# Substitutions in a minibinder against an SMI1/KNR4 family protein

The target is an SMI1/KNR4 family protein: MARDQTIYLLEKMKNRNSRDPNHGTQILGASEPLLEISTFADSFVRPLSPMLRSRFQFCGSWKNARLSQNWLSLTEIRDAKNNETLSKWVALRTENSYDNDPPGCVAAENCAVFSYNPYEPEETYLVWEDGKEEPLVWEYFGWDYLRFENLNHYLEYIVGDRTVDDSGRIQAEP

The starting binder has 80 residues: PTEIEILKMMFAGVVAQFKIVKALMDNGEDSKALLKKLKKMGKKFDRANHDFLHAGNYTPSEGAWAAGAKKTMTTIIENV

Co-folded model of the target and the binder:
Amino acid sequence: MARDQTIYLLEKMKNRNSRDPNHGTQILGASEPLLEISTFADSFVRPLSPMLRSRFQFCGSWKNARLSQNWLSLTEIRDAKNNETLSKWVALRTENSYDNDPPGCVAAENCAVFSYNPYEPEETYLVWEDGKEEPLVWEYFGWDYLRFENLNHYLEYIVGDRTVDDSGRIQAEP
Amino acid sequence: PTEIEILKMMFAGVVAQFKIVKALMDNGEDSKALLKKLKKMGKKFDRANHDFLHAGNYTPSEGAWAAGAKKTMTTIIENV
Repeated sequence: MARDQTIYLLEKMKNRNSRDPNHGTQILGASEPLLEISTFADSFVRPLSPMLRSRFQFCGSWKNARLSQNWLSLTEIRDAKNNETLSKWVALRTENSYDNDPPGCVAAENCAVFSYNPYEPEETYLVWEDGKEEPLVWEYFGWDYLRFENLNHYLEYIVGDRTVDDSGRIQAEP
Repeated sequence: PTEIEILKMMFAGVVAQFKIVKALMDNGEDSKALLKKLKKMGKKFDRANHDFLHAGNYTPSEGAWAAGAKKTMTTIIENV
């Protein structure tokens, strides 16, 4: 029986977090029977890509999934405008977006929020490009970011199976 | 480390960042130039701190210090 690579990486991430005494307590919510993800465009949703399907099948919400970022359930992503802190970070990021940076400089139907830190402006966004089923992953941490080709590359980085120097994917200067 | 020791280390990180900001202000920069420098320094600090936390090779006290320092710099830039 072949294993789902995204699920394997998510399990590895969860286990690594559990062994790290410096990592915050993880809380994983139940998966939701939803097959679409809300974008920043009103009334526009996107079908879950294969990697995203695995992510949201693995669990719904995930508190402290990546350092201090909480990974949002599909319902929480849909209702992101009602989250006061998240809305504040999205607005701050939008005001400071330039060139092709999400969320302010990409079309709203091509962007969704994926996760955020409830205490400071750190968020992760998904960005869909024409002709690509899997979205890019943009992890912001304060005033800088890392960018990944898809969720599996991001997960490989998180668990130590990929370095950013080897990938050549970091856009260090905005 | 106790909760109080963690909080003291976080506060030490906060104080360290205010000292850096004060040094820049004492350099005689106008407010616009100061903000530009703070944002540039903030990017470098955020990246270094992120890489440090990502690597995971730190004590709880070191993590608390870094978290306090990071939060302070981000907060200063966010509100100016």

The binder engages the target mainly through two helices. Helix 2 lies across the target's Phe141, Trp143 and Asp144 and reaches its Arg66, Glu139 and Tyr157. Helix 3 meets the target's stretch from Tyr119 to Glu122.

All structures and outcomes here are computed predictions, with nothing measured in a laboratory. Each candidate is compared with the template, the best design so far.

## K71H

K71H, applied to the starting binder, yields equivalent predicted binding. Lys71, on helix 3, hydrogen-bonds to the backbone of target Tyr119, whereas histidine only grazes that residue and its neighbor Glu120. The bond appears dispensable, and the template stays.

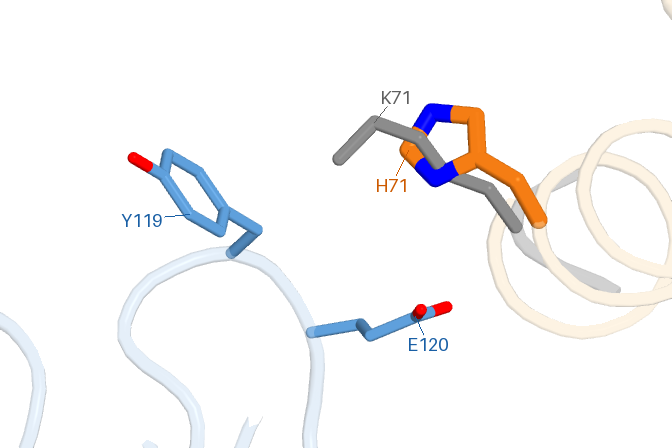
K71H beside target Tyr119 and Glu120, with the old side chain gray, the new one orange and target residues blue. These views use one predicted model apiece and draw its polar contacts as dashes; the text goes by what most predictions agree on, which may be fewer bonds.

## H54Q

The binding outlook for H54Q is likely neutral. His54, on helix 2, hydrogen-bonds to target Arg66 and rests against Tyr157 and Ile158. Glutamine keeps the Arg66 bond, adds bonds to the backbone of the other two, and reaches target Arg16 through its own backbone. These extra contacts bring no evident gain, so the template is unchanged.

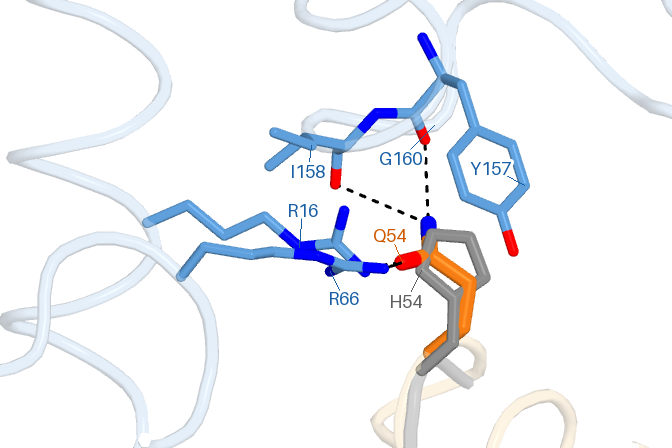
H54Q with target Arg16, Arg66, Tyr157 and Ile158.

## H50D

When H50D is introduced, the predicted complex is far weaker. His50, on helix 2, hydrogen-bonds to target Arg66, Glu139 and Tyr157 and lies against Phe141. The candidate cannot be placed reliably and is dropped. Plausibly, aspartate is too short for this network and repels Glu139.

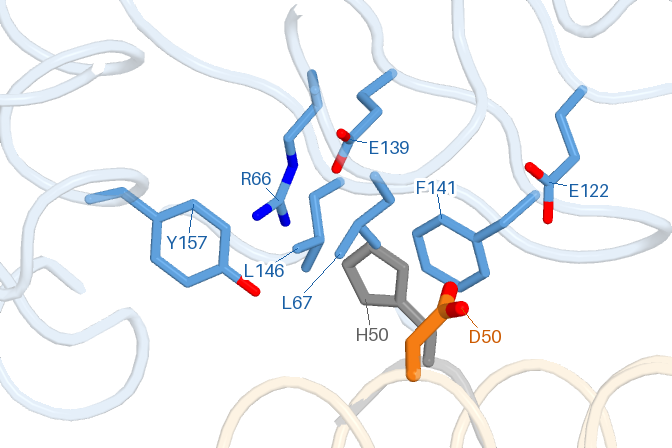
H50D overlaid on the template's pose, among target Arg66, Glu139, Phe141 and Tyr157.

## D51E

In predicted binding, the D51E candidate is unchanged. Asp51, on helix 2, only brushes target Tyr157, and glutamate finds no lasting partner, suggesting a peripheral position. Binder Arg47 gains a hydrogen bond to the backbone of target Tyr145, but the template stands.

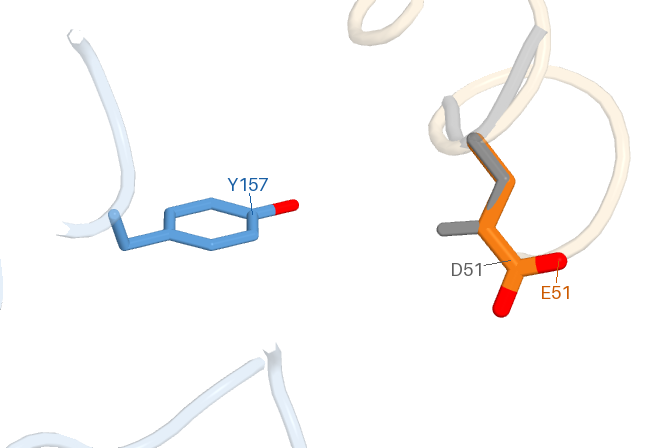
D51E near target Tyr157.

## P60S and G63A

P60S with G63A likely makes the binder tighter than the template. Pro60 lightly touches target Asn22, and neither new helix 3 residue holds a steady target contact. Elsewhere, binder Leu53 settles against target Leu67 and binder Lys70 bonds to the backbone of target Phe141, while two other hydrogen bonds disappear.

Alanine favors helices more than glycine does, so the benefit may lie in the fold, although neither substitution can be credited alone. Both enter the template.

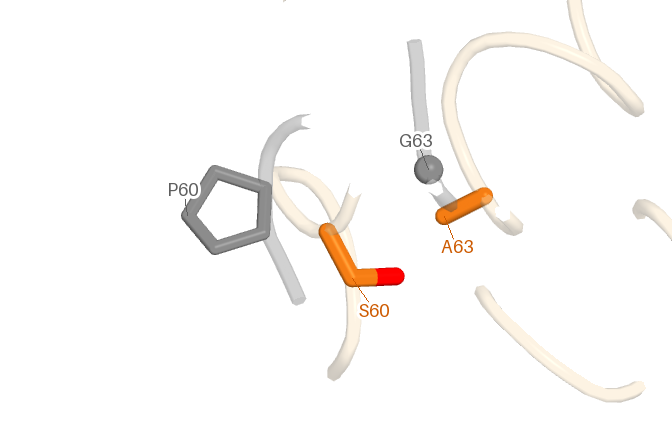
P60S and G63A, with the old binder overlaid on the new pose and no target residue close enough to draw.

## E78M

E78M, applied to this template, yields a tighter predicted binder and is kept. Glu78, on helix 3, leans on target Pro121, while methionine reaches Trp89 as well. A flexible nonpolar chain probably suits these rings better than a carboxylate. Binder Lys70 and Lys71 also gain salt bridges to target Glu120, though Lys70 loses its backbone partner.

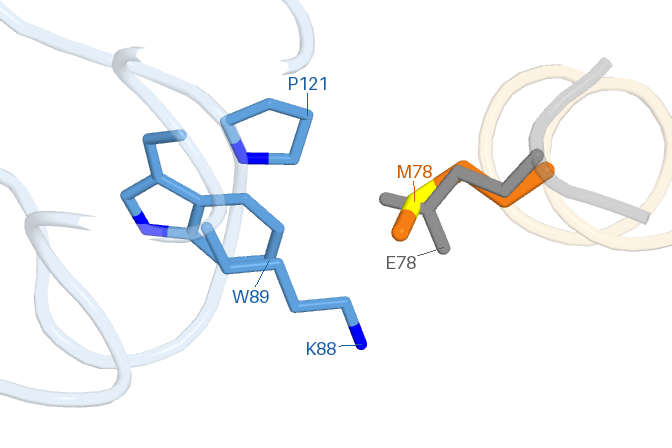
E78M with target Lys88, Trp89 and Pro121.

## H50W

The binding outlook for H50W is likely negative. Tryptophan touches more of the target and preserves histidine's hydrogen bond to target Glu139, but not the one to Arg66. Nearby, binder Arg47 loses its links to target Asp144 and Tyr145. The larger ring seems to buy packing at the expense of polar bonds, and His50 stays.

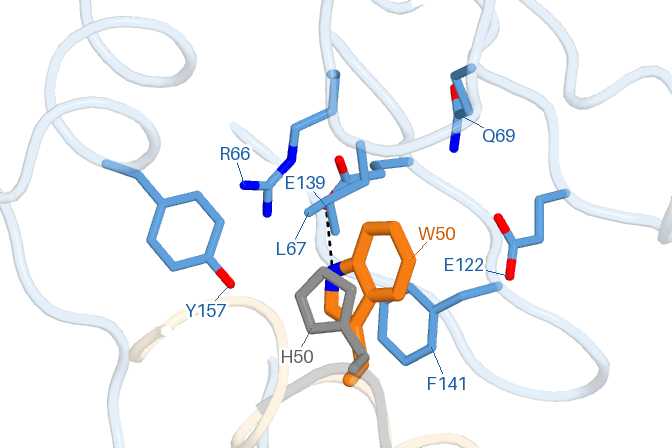
H50W among target Arg66, Leu67, Glu122, Glu139 and Phe141.

## R47E and H54W

When R47E and H54W are introduced, the modelled complex is much weaker, with no dependable pose. In the template, Arg47 on helix 2 forms a salt bridge with target Asp144, and His54 bonds to target Arg66 and Tyr157. Charge reversal beside Asp144, bulk at position 54, or both could be responsible. Neither substitution is kept.

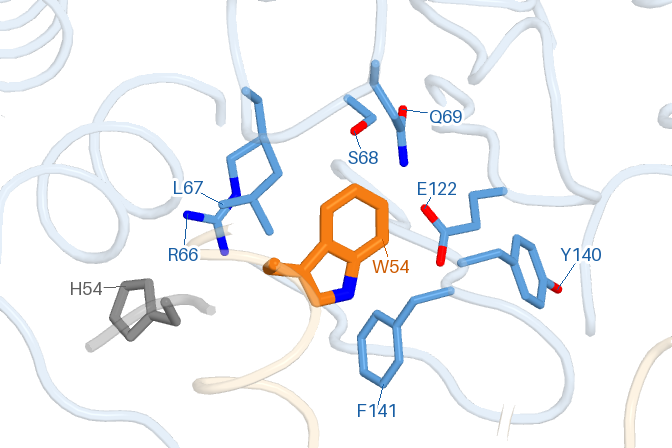
H54W overlaid on the template's pose, with target residues including Arg66, Leu67 and Phe141.

## K43Y and H50R

In predicted binding, the candidate with K43Y and H50R is severely impaired. Lys43, on helix 2, normally lies against target Trp143 and Asp144, but the new contacts are too uncertain to read. Arginine at position 50 might repel target Arg66, though its effect cannot be separated from the tyrosine's. The pair is discarded.

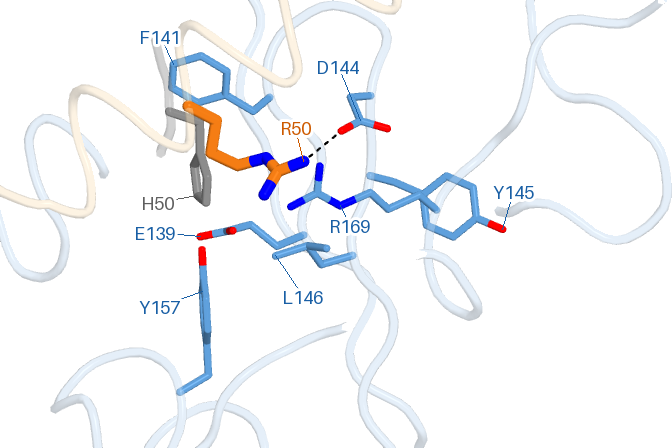
H50R with target Glu139, Phe141, Asp144 and Tyr157.

## K71I

K71I likely makes the binder far looser than the template. Lys71 now forms a salt bridge with target Glu120, which isoleucine scarcely reaches. Since histidine is tolerated in the starting binder, charge may be only part of the explanation: a branched, nonpolar residue may also suit this helical position poorly. Lysine stays.

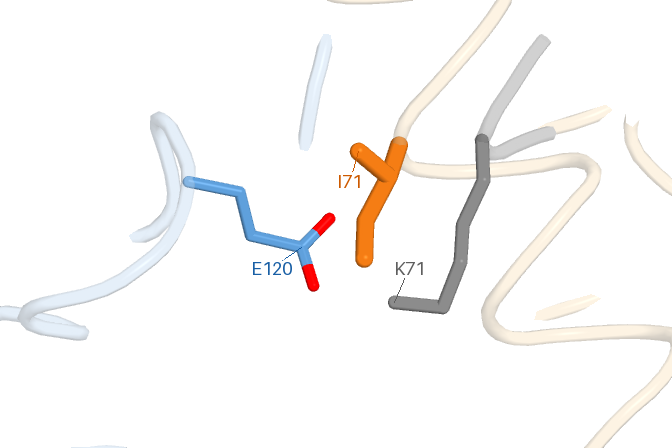
K71I beside target Glu120.

## R47M and M78Y

R47M and M78Y, applied together, yield a much looser predicted binder. Met47 still touches target Phe141 and Asp144 but lacks arginine's salt bridge and its bond to the Tyr145 backbone. At binder position 78, tyrosine trades target Trp89 for Leu92 and Trp143. The missing polar bonds are a plausible cause, but the tyrosine may contribute, and both are set aside.

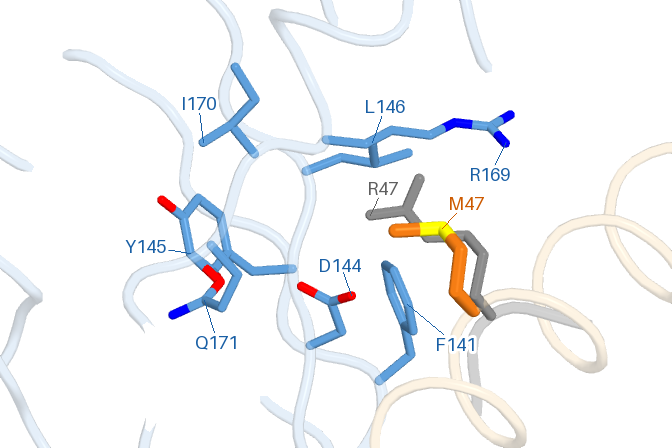
R47M with target Phe141, Asp144, Tyr145 and Arg169.

## D46V and H50W

The binding outlook for D46V with H50W is likely strongly negative. Asp46, on helix 2, contacts target Phe141 and Gly142 and hydrogen-bonds to the Trp143 backbone. Valine keeps only the Phe141 contact, and binder Trp50 again lacks the bond to target Arg66. The drop exceeds that for H50W alone, suggesting that position 46 needs its polar group. The template stands.

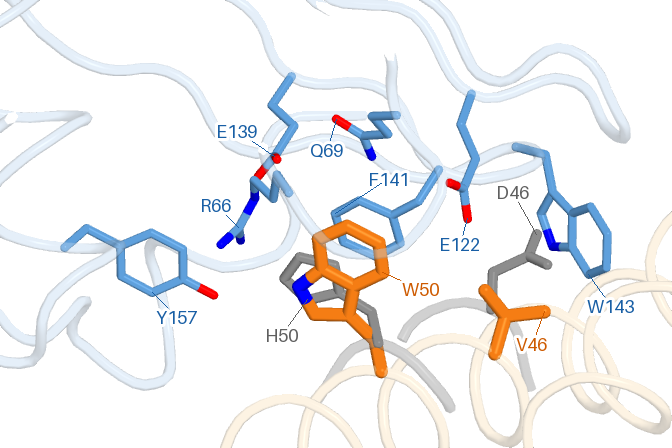
H50W and D46V with target Arg66, Glu139, Phe141 and Trp143.

## H50F

When H50F is introduced, the complex is predicted to be far weaker, and no trustworthy pose emerges. Phenylalanine offers a ring without the nitrogens that bond to target Arg66 and Glu139. Tryptophan retains one such bond and costs less, so aromatic packing alone appears insufficient. His50 remains.

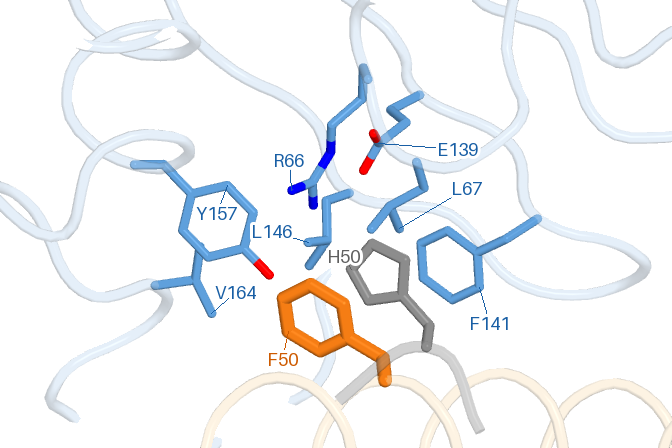
H50F overlaid on the template's pose, among target Arg66, Glu139, Phe141 and Tyr157.

## D46N and H54Q

In predicted binding, the candidate with D46N and H54Q is greatly improved and becomes the template. Asn46 keeps all of aspartate's contacts, while Gln54 adds hydrogen bonds to target Arg16 and Ile158. Binder Leu38, Arg47 and Tyr58 gain contacts with target Trp143, Leu146 and Asp20, respectively, although both lysine salt bridges to target Glu120 are lost.

Removing a negative charge may help against this acidic surface. However, H54Q is neutral only as tested on an earlier template, and D46N is never tested alone, so the credit belongs to the pair.

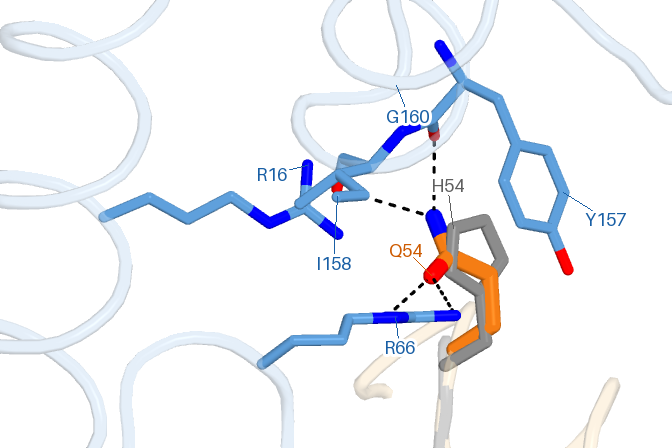
H54Q among target Arg16, Arg66, Tyr157, Ile158 and Gly160.

## A66S

A66S likely makes the binder tighter than the template, and it is kept. Neither alanine nor serine at this helix 3 position contacts the target steadily, and binder Ile76 loses touch with target Trp143. The contacts do not explain the gain.

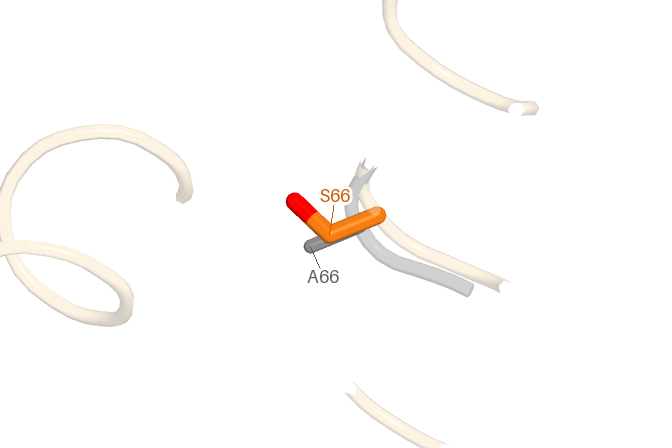
A66S, with no target residue close enough to draw.

## The resulting design

The best design carries D46N, H54Q, P60S, G63A, A66S and E78M: PTEIEILKMMFAGVVAQFKIVKALMDNGEDSKALLKKLKKMGKKFNRANHDFLQAGNYTSSEAAWSAGAKKTMTTIIMNV

Its interface is modelled with confidence, and its predicted binding is far better than the starting binder's.

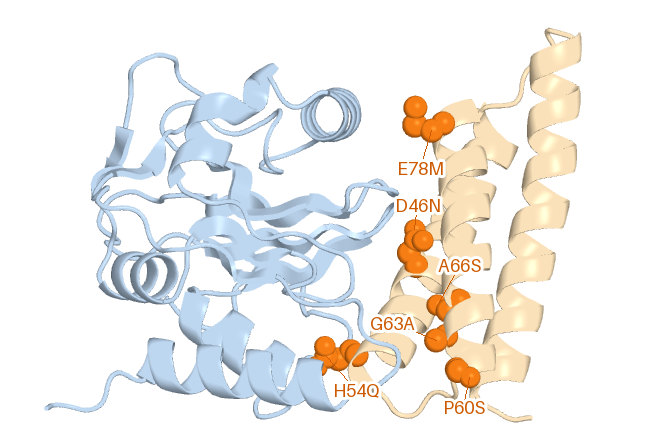
The final complex, with the target pale blue, the binder pale orange and substituted side chains as orange spheres.

## What the target asks of a binder

The predictions favor a polar core on helix 2. Histidine at position 50 bridges target Arg66 and Glu139 and outperforms every replacement tried. Arginine at 47 pairs with target Asp144, and neutral amides at 46 and 54, favored together, bond to the target's backbone.

Around this core, binder Leu38, Lys39, Lys43, Met73, Ile77 and Val80 gather on target Trp143. On helix 3, the predictions favor lysine over isoleucine at 71, Ser60 together with Ala63, serine at 66 and methionine at 78, although several of these lack steady target contacts in the final model.

They disfavor acidic, bulky or nonpolar replacements for His50, as well as combinations that strip the polar group from position 46 or the positive charge from 47. Added packing does not appear to compensate for losing these polar bonds.